# Nanobody interface design against an acetyltransferase

Target acetyltransferase: MDIIHSEGKGFYIYDENKEILARLEYKKNDNVLTFDHTVVSDKLKGQGIAQKLLDEAVDYARKNNFKVHPVCSYVVKKFETGNYDDIKI

Starting nanobody (numbered sequentially, without an antibody scheme): QVKLEESGGGLVQAGRSLRLSCAASEHLSDILTMGWFRQAPGKERESVAVIIIFDDSTSYADSVKGRFTISRDNAKKTLYLQMNSLKPEDTAVYYCAALEHGSGESYSWGQGTQVTVSS

Predicted starting complex, target first:
């Protein structure tokens, strides 16, 4: 199951019919990525997919020295753990 | 939210062709995927053809593969479905749908256009 990064838009998982199964989307302004949508299809729930998407998005932010403004509820809760304090704003 | 308006439906004899159009209110570059779906009376809506706007990759239902072609025209903000060799079982309301970047969690849907294929 491959995560596709569409630069400037988000991280996506597609099914065999080219329909979206999961996404983590962002908006970019200067060096800040606003993580504003995380959606996982019911078909994929219980498989840690939202965490996998977040891991890819965080890796992208860290490698490019971006800061992250968490907005969607999933990312907000994850960033409360303190594991992302290096990039959180 | 993108607004979608389908056209091109109608009554057609089996074996003949129709081309459906879907006019979008927004430039297609802000759309992640678009597609055509259909619903026959008393049945659930099914996917017919889908295109990923980023790379133009496509997928077709097995029942229409080789007969239907999805395409788009960015300048006209329009999605097309060319339907060849139509069969009575293709009779349905055809819906255009789009999923936008940064929108809510669901597709935007058109009102649909009726396609009726007589034997």
């Amino acid at each position: 199951m491959d995560i596709i990064h569409s630069e400037g838009k988000g991280f996506y998982i597609y099914d065999e019919n080219k329909e979206i199964l999961a996404r983590l989307e962002y908006k970019k302004n200067d060096n800040v990525l606003t993580f504003d949508h995380t959606v996982v299809s019911d078909k994929l729930k219980g498989q840690g997919i939202a965490q996998k998407l977040l891991d890819e998005a965080v890796d992208y932010a860290r490698k490019n020295n971006f800061k992250v403004h968490p907005v969607c509820s999933y990312v907000v809760k994850k960033f409360e753990t303190g594991n992302y304090d290096d990039i959180k704003i | 939210q993108v607004k979608l308006e389908e056209s091109g439906g109608g009554l057609v004899q089996a074996g003949r062709s129709l081309r459906l159009s879907c006019a979008a209110s927004e430039h297609l570059s802000d759309i992640l995927t678009m597609g055509w779906f259909r619903q026959a009376p008393g049945k659930e809506r099914e996917s017919v053809a889908v295109i990923i706007i980023f790379d133009d990759s496509t997928s077709y239902a097995d029942s229409v593969k080789g007969r239907f072609t999805i395409s788009r025209d960015n300048a006209k903000k329009t999605l097309y479905l060319q339907m060849n060799s139509l069969k009575p079982e293709d009779t349905a309301v055809y819906y255009c749908a789009a999923l936008e970047h940064g929108s809510g969690e669901s597709y935007s849907w058109g009102q649909g256009t009726q396609v009726t294929v007589s034997s």

All structures and binding effects here are model predictions, and experiments might show something different.

## CDR3 side chains at the edge of the interface

Relative to the starting nanobody, which is the first baseline, Y107W is predicted to disfavor complex formation. Y107, in the binder's CDR3, only grazes target E19, and with tryptophan there the model cannot place the nanobody reliably. The larger ring may be hard to accommodate, though so light a contact says little about the cause. Y107 stays.

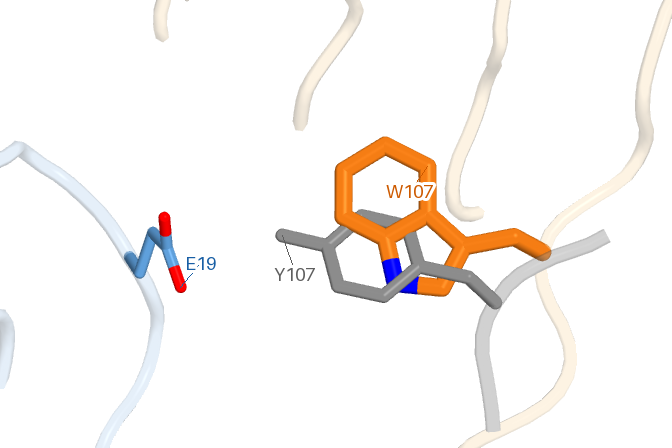
Y107W beside target E19, with the old side chain in gray, the new one in orange and the target in blue. In every panel, a dashed line is a polar contact in that particular model; some don't hold up in repeat predictions, and the text doesn't count them.

The model says E105D leaves the strength of the interface about the same. Binder E105 rests against target V39, while the aspartate, one methylene shorter, only brushes V39 and R23. The charge is preserved, and the lost packing apparently counts for little. With nothing gained, the baseline keeps E105.

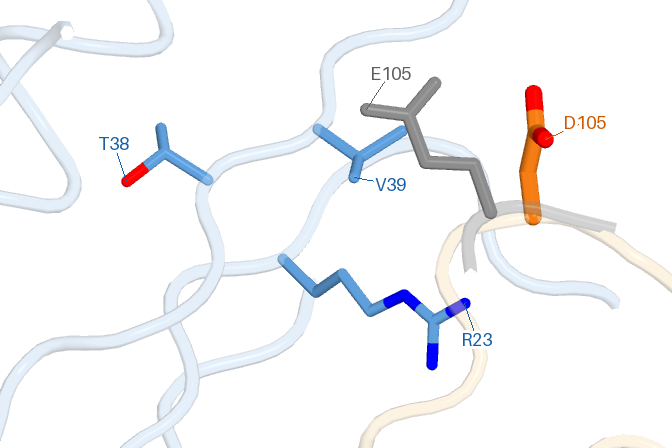
E105D with target R23, T38 and V39.

For E100D, the predicted binding is weaker than the baseline's. Binder E100 makes only glancing contact with target R23 and E25, yet the same shortening that is harmless at position 105 leaves this mutant without a dependable pose. The contacts do not explain the loss, and the replacement is dropped.

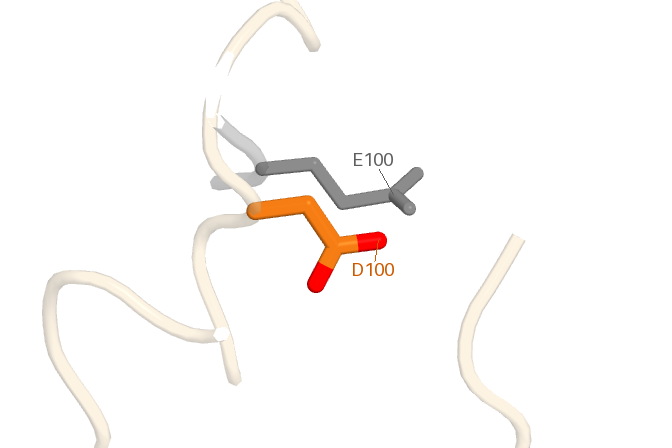
E100D in CDR3, with no target residue near enough to be drawn.

## The patch around target Y12, Y14 and I20

In the presence of L32W, modelled binding appears diminished. L32, in the binder's CDR1, lies against target Y12 and I20, a hydrophobic surface well matched to leucine. The mutant has no convincing bound arrangement, which suggests that the rigid indole is too large for the space. L32 is retained.

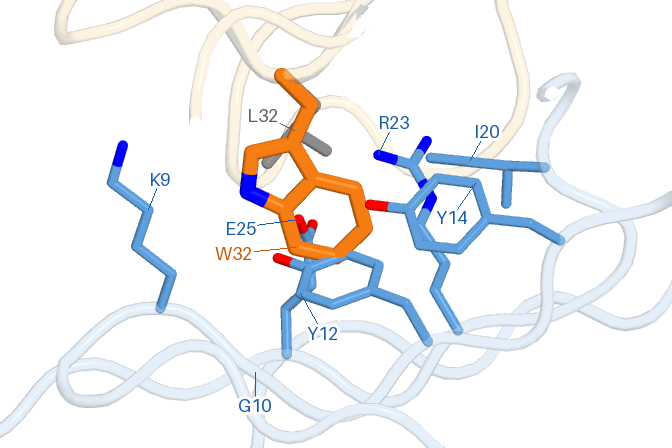
L32W overlaid on the baseline pose, with target K9, G10, Y12, Y14, I20, R23 and E25.

Predicted affinity goes down for the double mutant I52W/L99E. In the baseline, I52 of CDR2 packs against target Y14 and K18, and L99 of CDR3 against target I20. With both replaced, the model finds no trustworthy complex. Extra bulk at 52 or a negative charge beside a hydrophobic residue could be responsible, but the two cannot be separated here. Neither is kept.

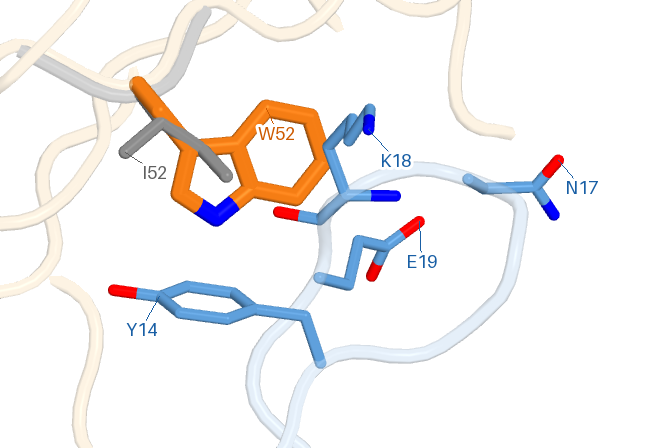
I52W from the double mutant, overlaid on the baseline pose, with target Y14, N17, K18 and E19.

Compared with the baseline, T33V seems to disfavor the computed complex. T33 in CDR1 lightly touches target Y14, K18 and I20, and the valine mutant cannot be positioned with confidence. Valine has nearly the shape of threonine, with a methyl in place of the hydroxyl, so the hydroxyl may matter even though it shows no hydrogen bond to the target. T33 stays.

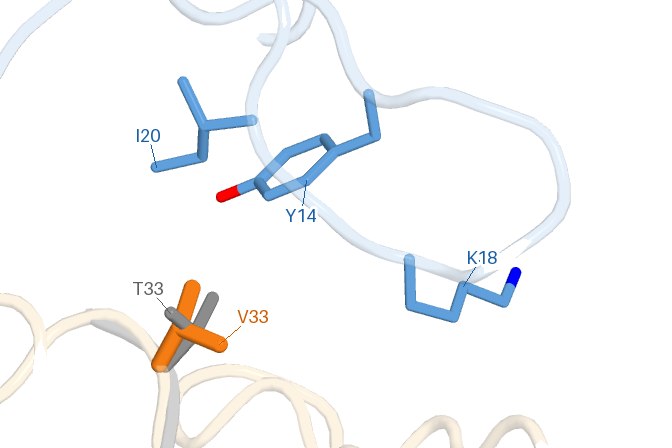
T33V overlaid on the baseline pose, with target Y14, K18 and I20.

The model says L99Q strengthens the interface. Glutamine packs against target I20 as leucine does, and hydrogen bonds appear elsewhere, from binder S59 to the backbone of target E16 and from binder Y107 to target E19. Its methylenes can preserve a nonpolar contact while its neutral amide tolerates water. Since the new bonds involve other residues, the gain may come from a small shift in how the nanobody sits. L99Q enters the baseline.

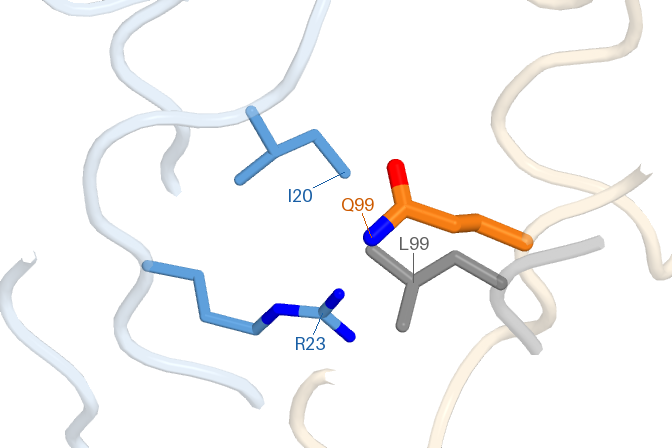
L99Q with target I20 and R23.

For T33S, the model's call is weakened binding relative to this new baseline. Of threonine's light contacts with target Y14, K18 and I20, serine retains only the one with K18, and the hydrogen bond from binder Y107 to target E19 disappears. Taken with T33V, this suggests that the position needs both the hydroxyl and the methyl of threonine. The mutant is set aside.

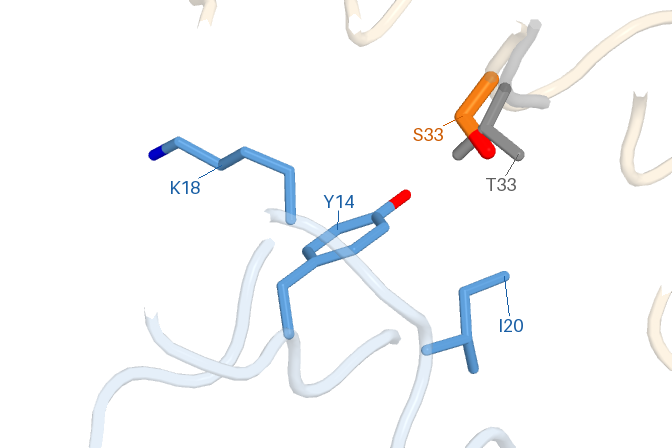
T33S with target Y14, K18 and I20.

## CDR3 facing target K9, E25 and E19

With H101N present, predicted binding is greatly diminished. Binder H101 hydrogen-bonds to the backbone of target K9 and Y26 and lies against K9 and E25, bridging two stretches of the target chain. The asparagine mutant yields no credible pose. An amide can also form hydrogen bonds, but it probably lacks the reach and flat packing surface that the imidazole ring provides here. H101 is retained.

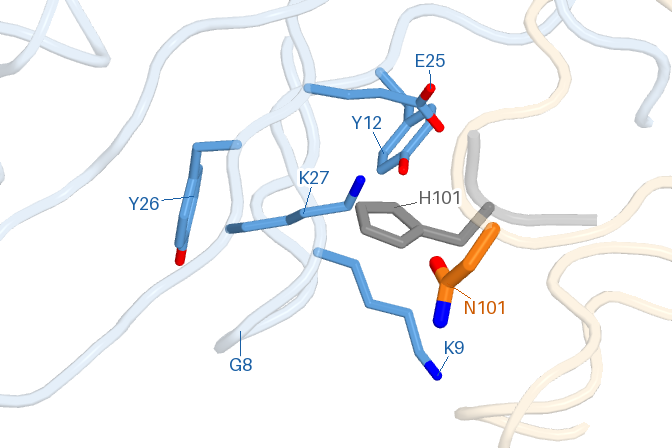
H101N overlaid on the baseline pose, with target G8, K9, Y12, E25, Y26 and K27.

Computed affinity is essentially flat for S103V/Y107S. In the baseline, binder S103 skims target R23 and binder Y107 hydrogen-bonds to target E19, whereas neither new residue holds a lasting contact. The tyrosine's bond thus looks dispensable, although one replacement could be offsetting the other. The baseline does not change.

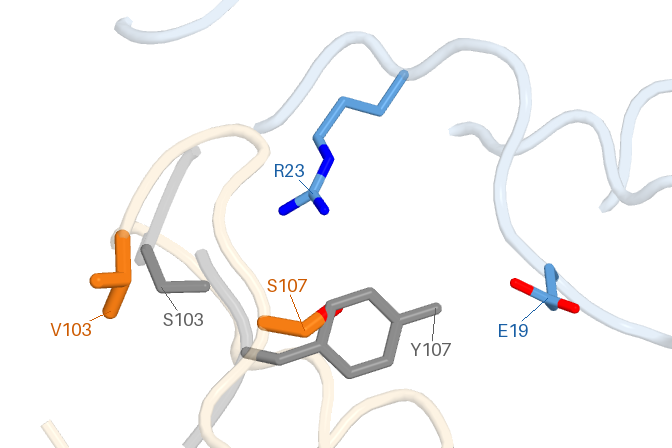
S103V/Y107S with target E19 and R23.

Relative to the baseline, Y107K is predicted to favor complex formation. The hydrogen bond to target E19 becomes a salt bridge, with the flexible lysine bringing a positive charge to the carboxylate. Tryptophan, tyrosine and serine all lack that charge, so electrostatic pairing is the likely source of the gain. Y107K is carried forward with L99Q.

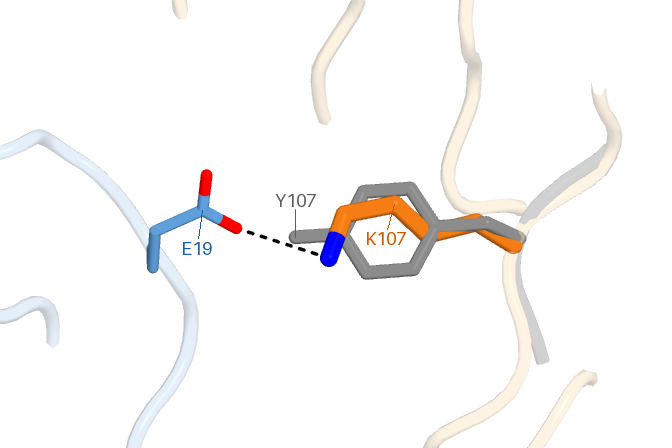
Y107K with target E19.

## CDR contacts along the target's strands

The model says G102S weakens the interface. Binder G102 hydrogen-bonds to target E25 through its backbone, and serine keeps that bond without adding anything. The contacts therefore do not account for the loss. One possibility is that a small polar group pays a cost for shedding water here and gains little packing in return. G102S is not adopted.

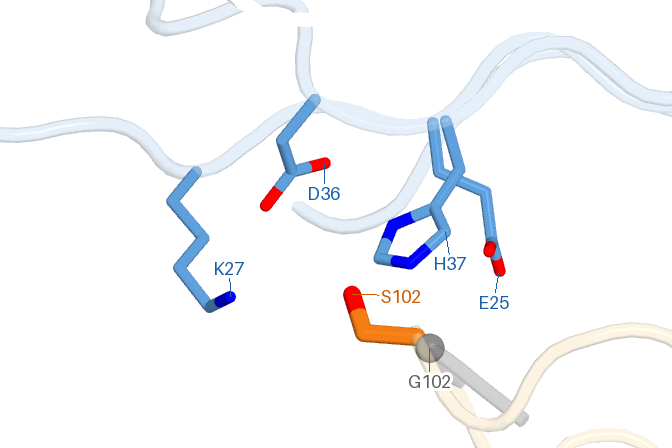
G102S with target E25, K27, D36 and H37.

T33S, now made on the L99Q/Y107K baseline, again draws a prediction of weakened binding. In this background binder T33 packs against target I20, while serine has no persistent contact with the target. The same result in two backgrounds supports a role for threonine's methyl group, and T33 remains.

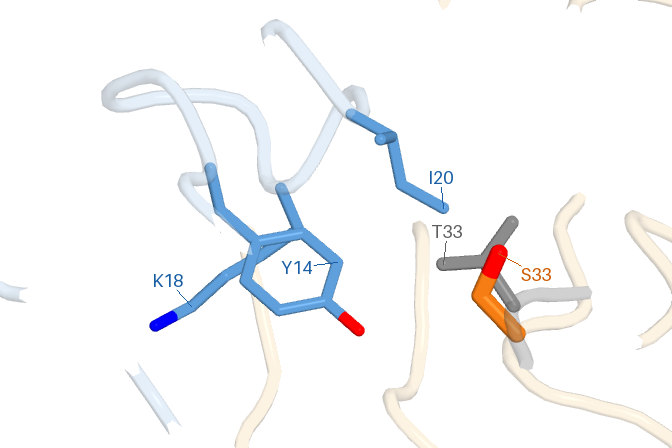
T33S with nearby target residues Y14, K18 and I20.

In the presence of F54Y/G102L, modelled binding appears enhanced. In CDR2, Y54 sits against target S6 just as F54 does. In CDR3, L102 keeps the backbone hydrogen bond to target E25 and adds packing against E25, K27, D36 and H37. Although these residues are polar, their methylenes and the histidine ring offer surfaces that a leucine can cover.

The gain comes despite the loss of binder T33's packing on target I20 and of a backbone hydrogen bond from binder E100 to target R23. The new contacts point toward L102, but neither replacement is tested alone, so the credit belongs to the pair. Both join the baseline.

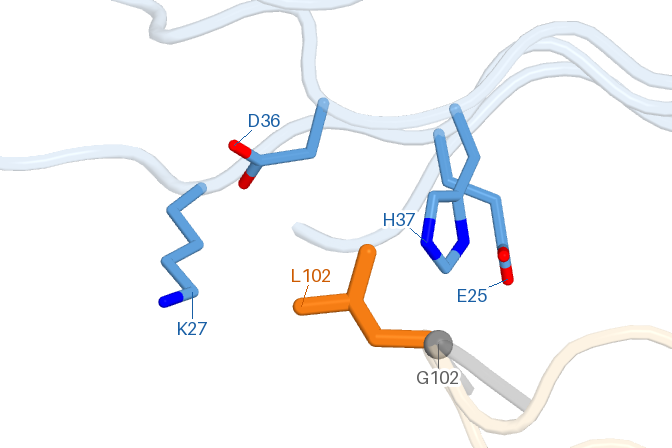
G102L from the double mutant, with target E25, K27, D36 and H37.

Expected affinity drops with L102S. Serine preserves the backbone bond to target E25 and adds a hydrogen bond to target K27, but it gives up leucine's packing, and binder L32 also loses its contact with target I20. Because Y54 is present in both designs, this comparison isolates a preference for leucine over serine. Broad packing appears to be worth more here than an added polar bond, and L102 stays.

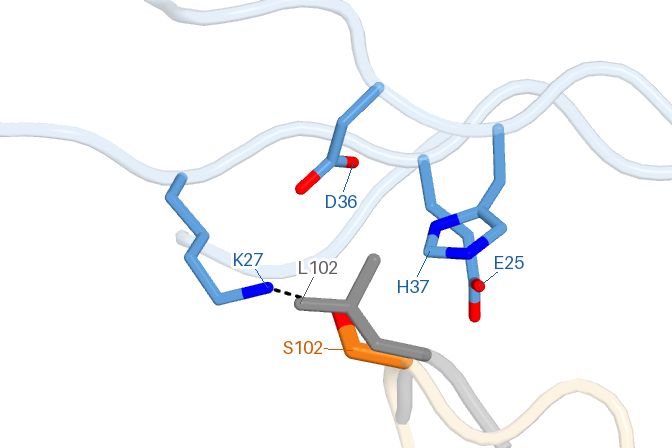
L102S with target E25, K27, D36 and H37.

## CDR3 glutamates near target R23 and V39

Against the baseline, E105Q seems to leave predicted complex formation unaffected. Glutamine leans on target V39 just as glutamate does. Since E105D is also neutral, neither the negative charge nor the full length of this side chain looks essential. E105 is kept.

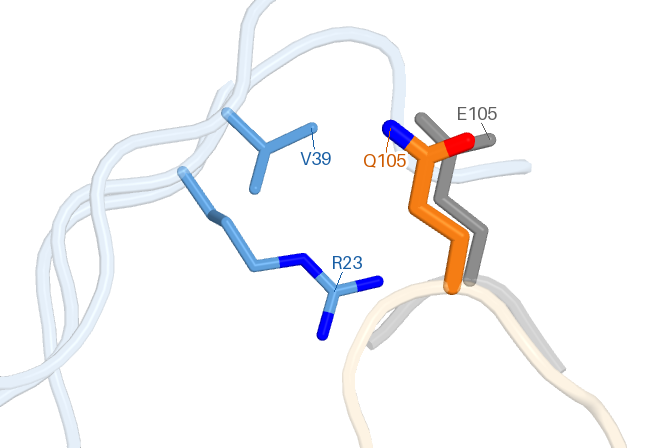
E105Q with target R23 and V39.

The model says E100L leaves the interface intact, with no clear gain. Binder E100 only just reaches target R23, and leucine is similarly marginal against R23 and E25. The charge therefore seems unnecessary, and the earlier loss with E100D may reflect something particular to aspartate, such as an effect on loop shape. E100L is not carried forward.

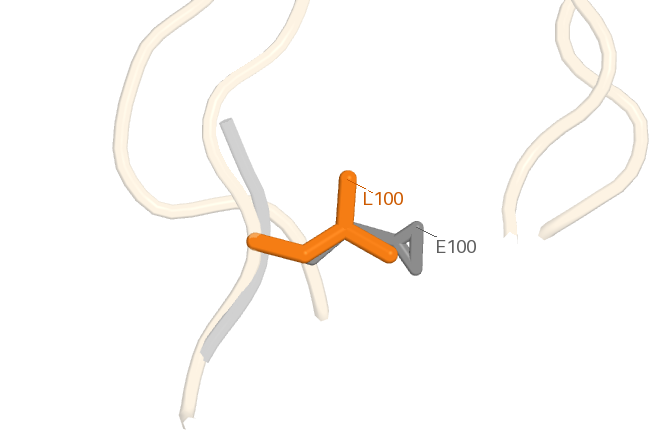
E100L in CDR3, with no target residue within drawing distance.

## The whole interface

The best design is F54Y/L99Q/G102L/Y107K. It is predicted to bind far better than the starting nanobody, and the model has moderate confidence in its interface.

Final sequence: QVKLEESGGGLVQAGRSLRLSCAASEHLSDILTMGWFRQAPGKERESVAVIIIYDDSTSYADSVKGRFTISRDNAKKTLYLQMNSLKPEDTAVYYCAAQEHLSGESKSWGQGTQVTVSS

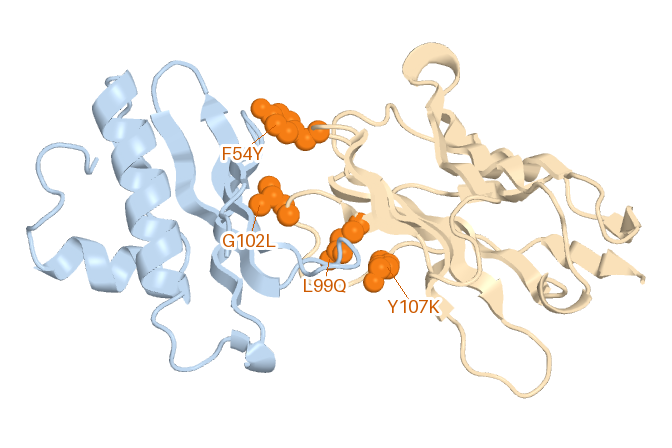
The final complex, with the target in pale blue, the nanobody in pale orange and the side chains that differ from the start as orange spheres.

The predictions favor a binder that grips this target through CDR3. Histidine at 101, bonded to the backbone of target K9 and Y26, is the residue whose replacement costs most. Beside it, they favor leucine at 102 to cover target E25, K27, D36 and H37, a residue introduced together with tyrosine at 54 against target S6. They also favor a neutral glutamine at 99 against target I20 and a positively charged lysine at 107 to pair with target E19.

In CDR1, the preferred side chains are of modest size: leucine at 32 against target K9, Y12 and I20, and threonine at 33, which packs against target Y14 in the final model. In CDR2, V50 and I52 cover target K18, I52 also meets Y14, and S59 bonds to the backbone of target E16, though none of these is varied alone. Backbone hydrogen bonds from binder S29 to target K9 and from binder G104 to target R23 are present in both the starting and final designs.

Binder position 105 tolerates aspartate or glutamine, and position 100 tolerates leucine. The predictions argue against tryptophan at 32 or 107, the I52W/L99E pair, valine or serine at 33, aspartate at 100, serine at 102 and, most strongly, asparagine in place of H101.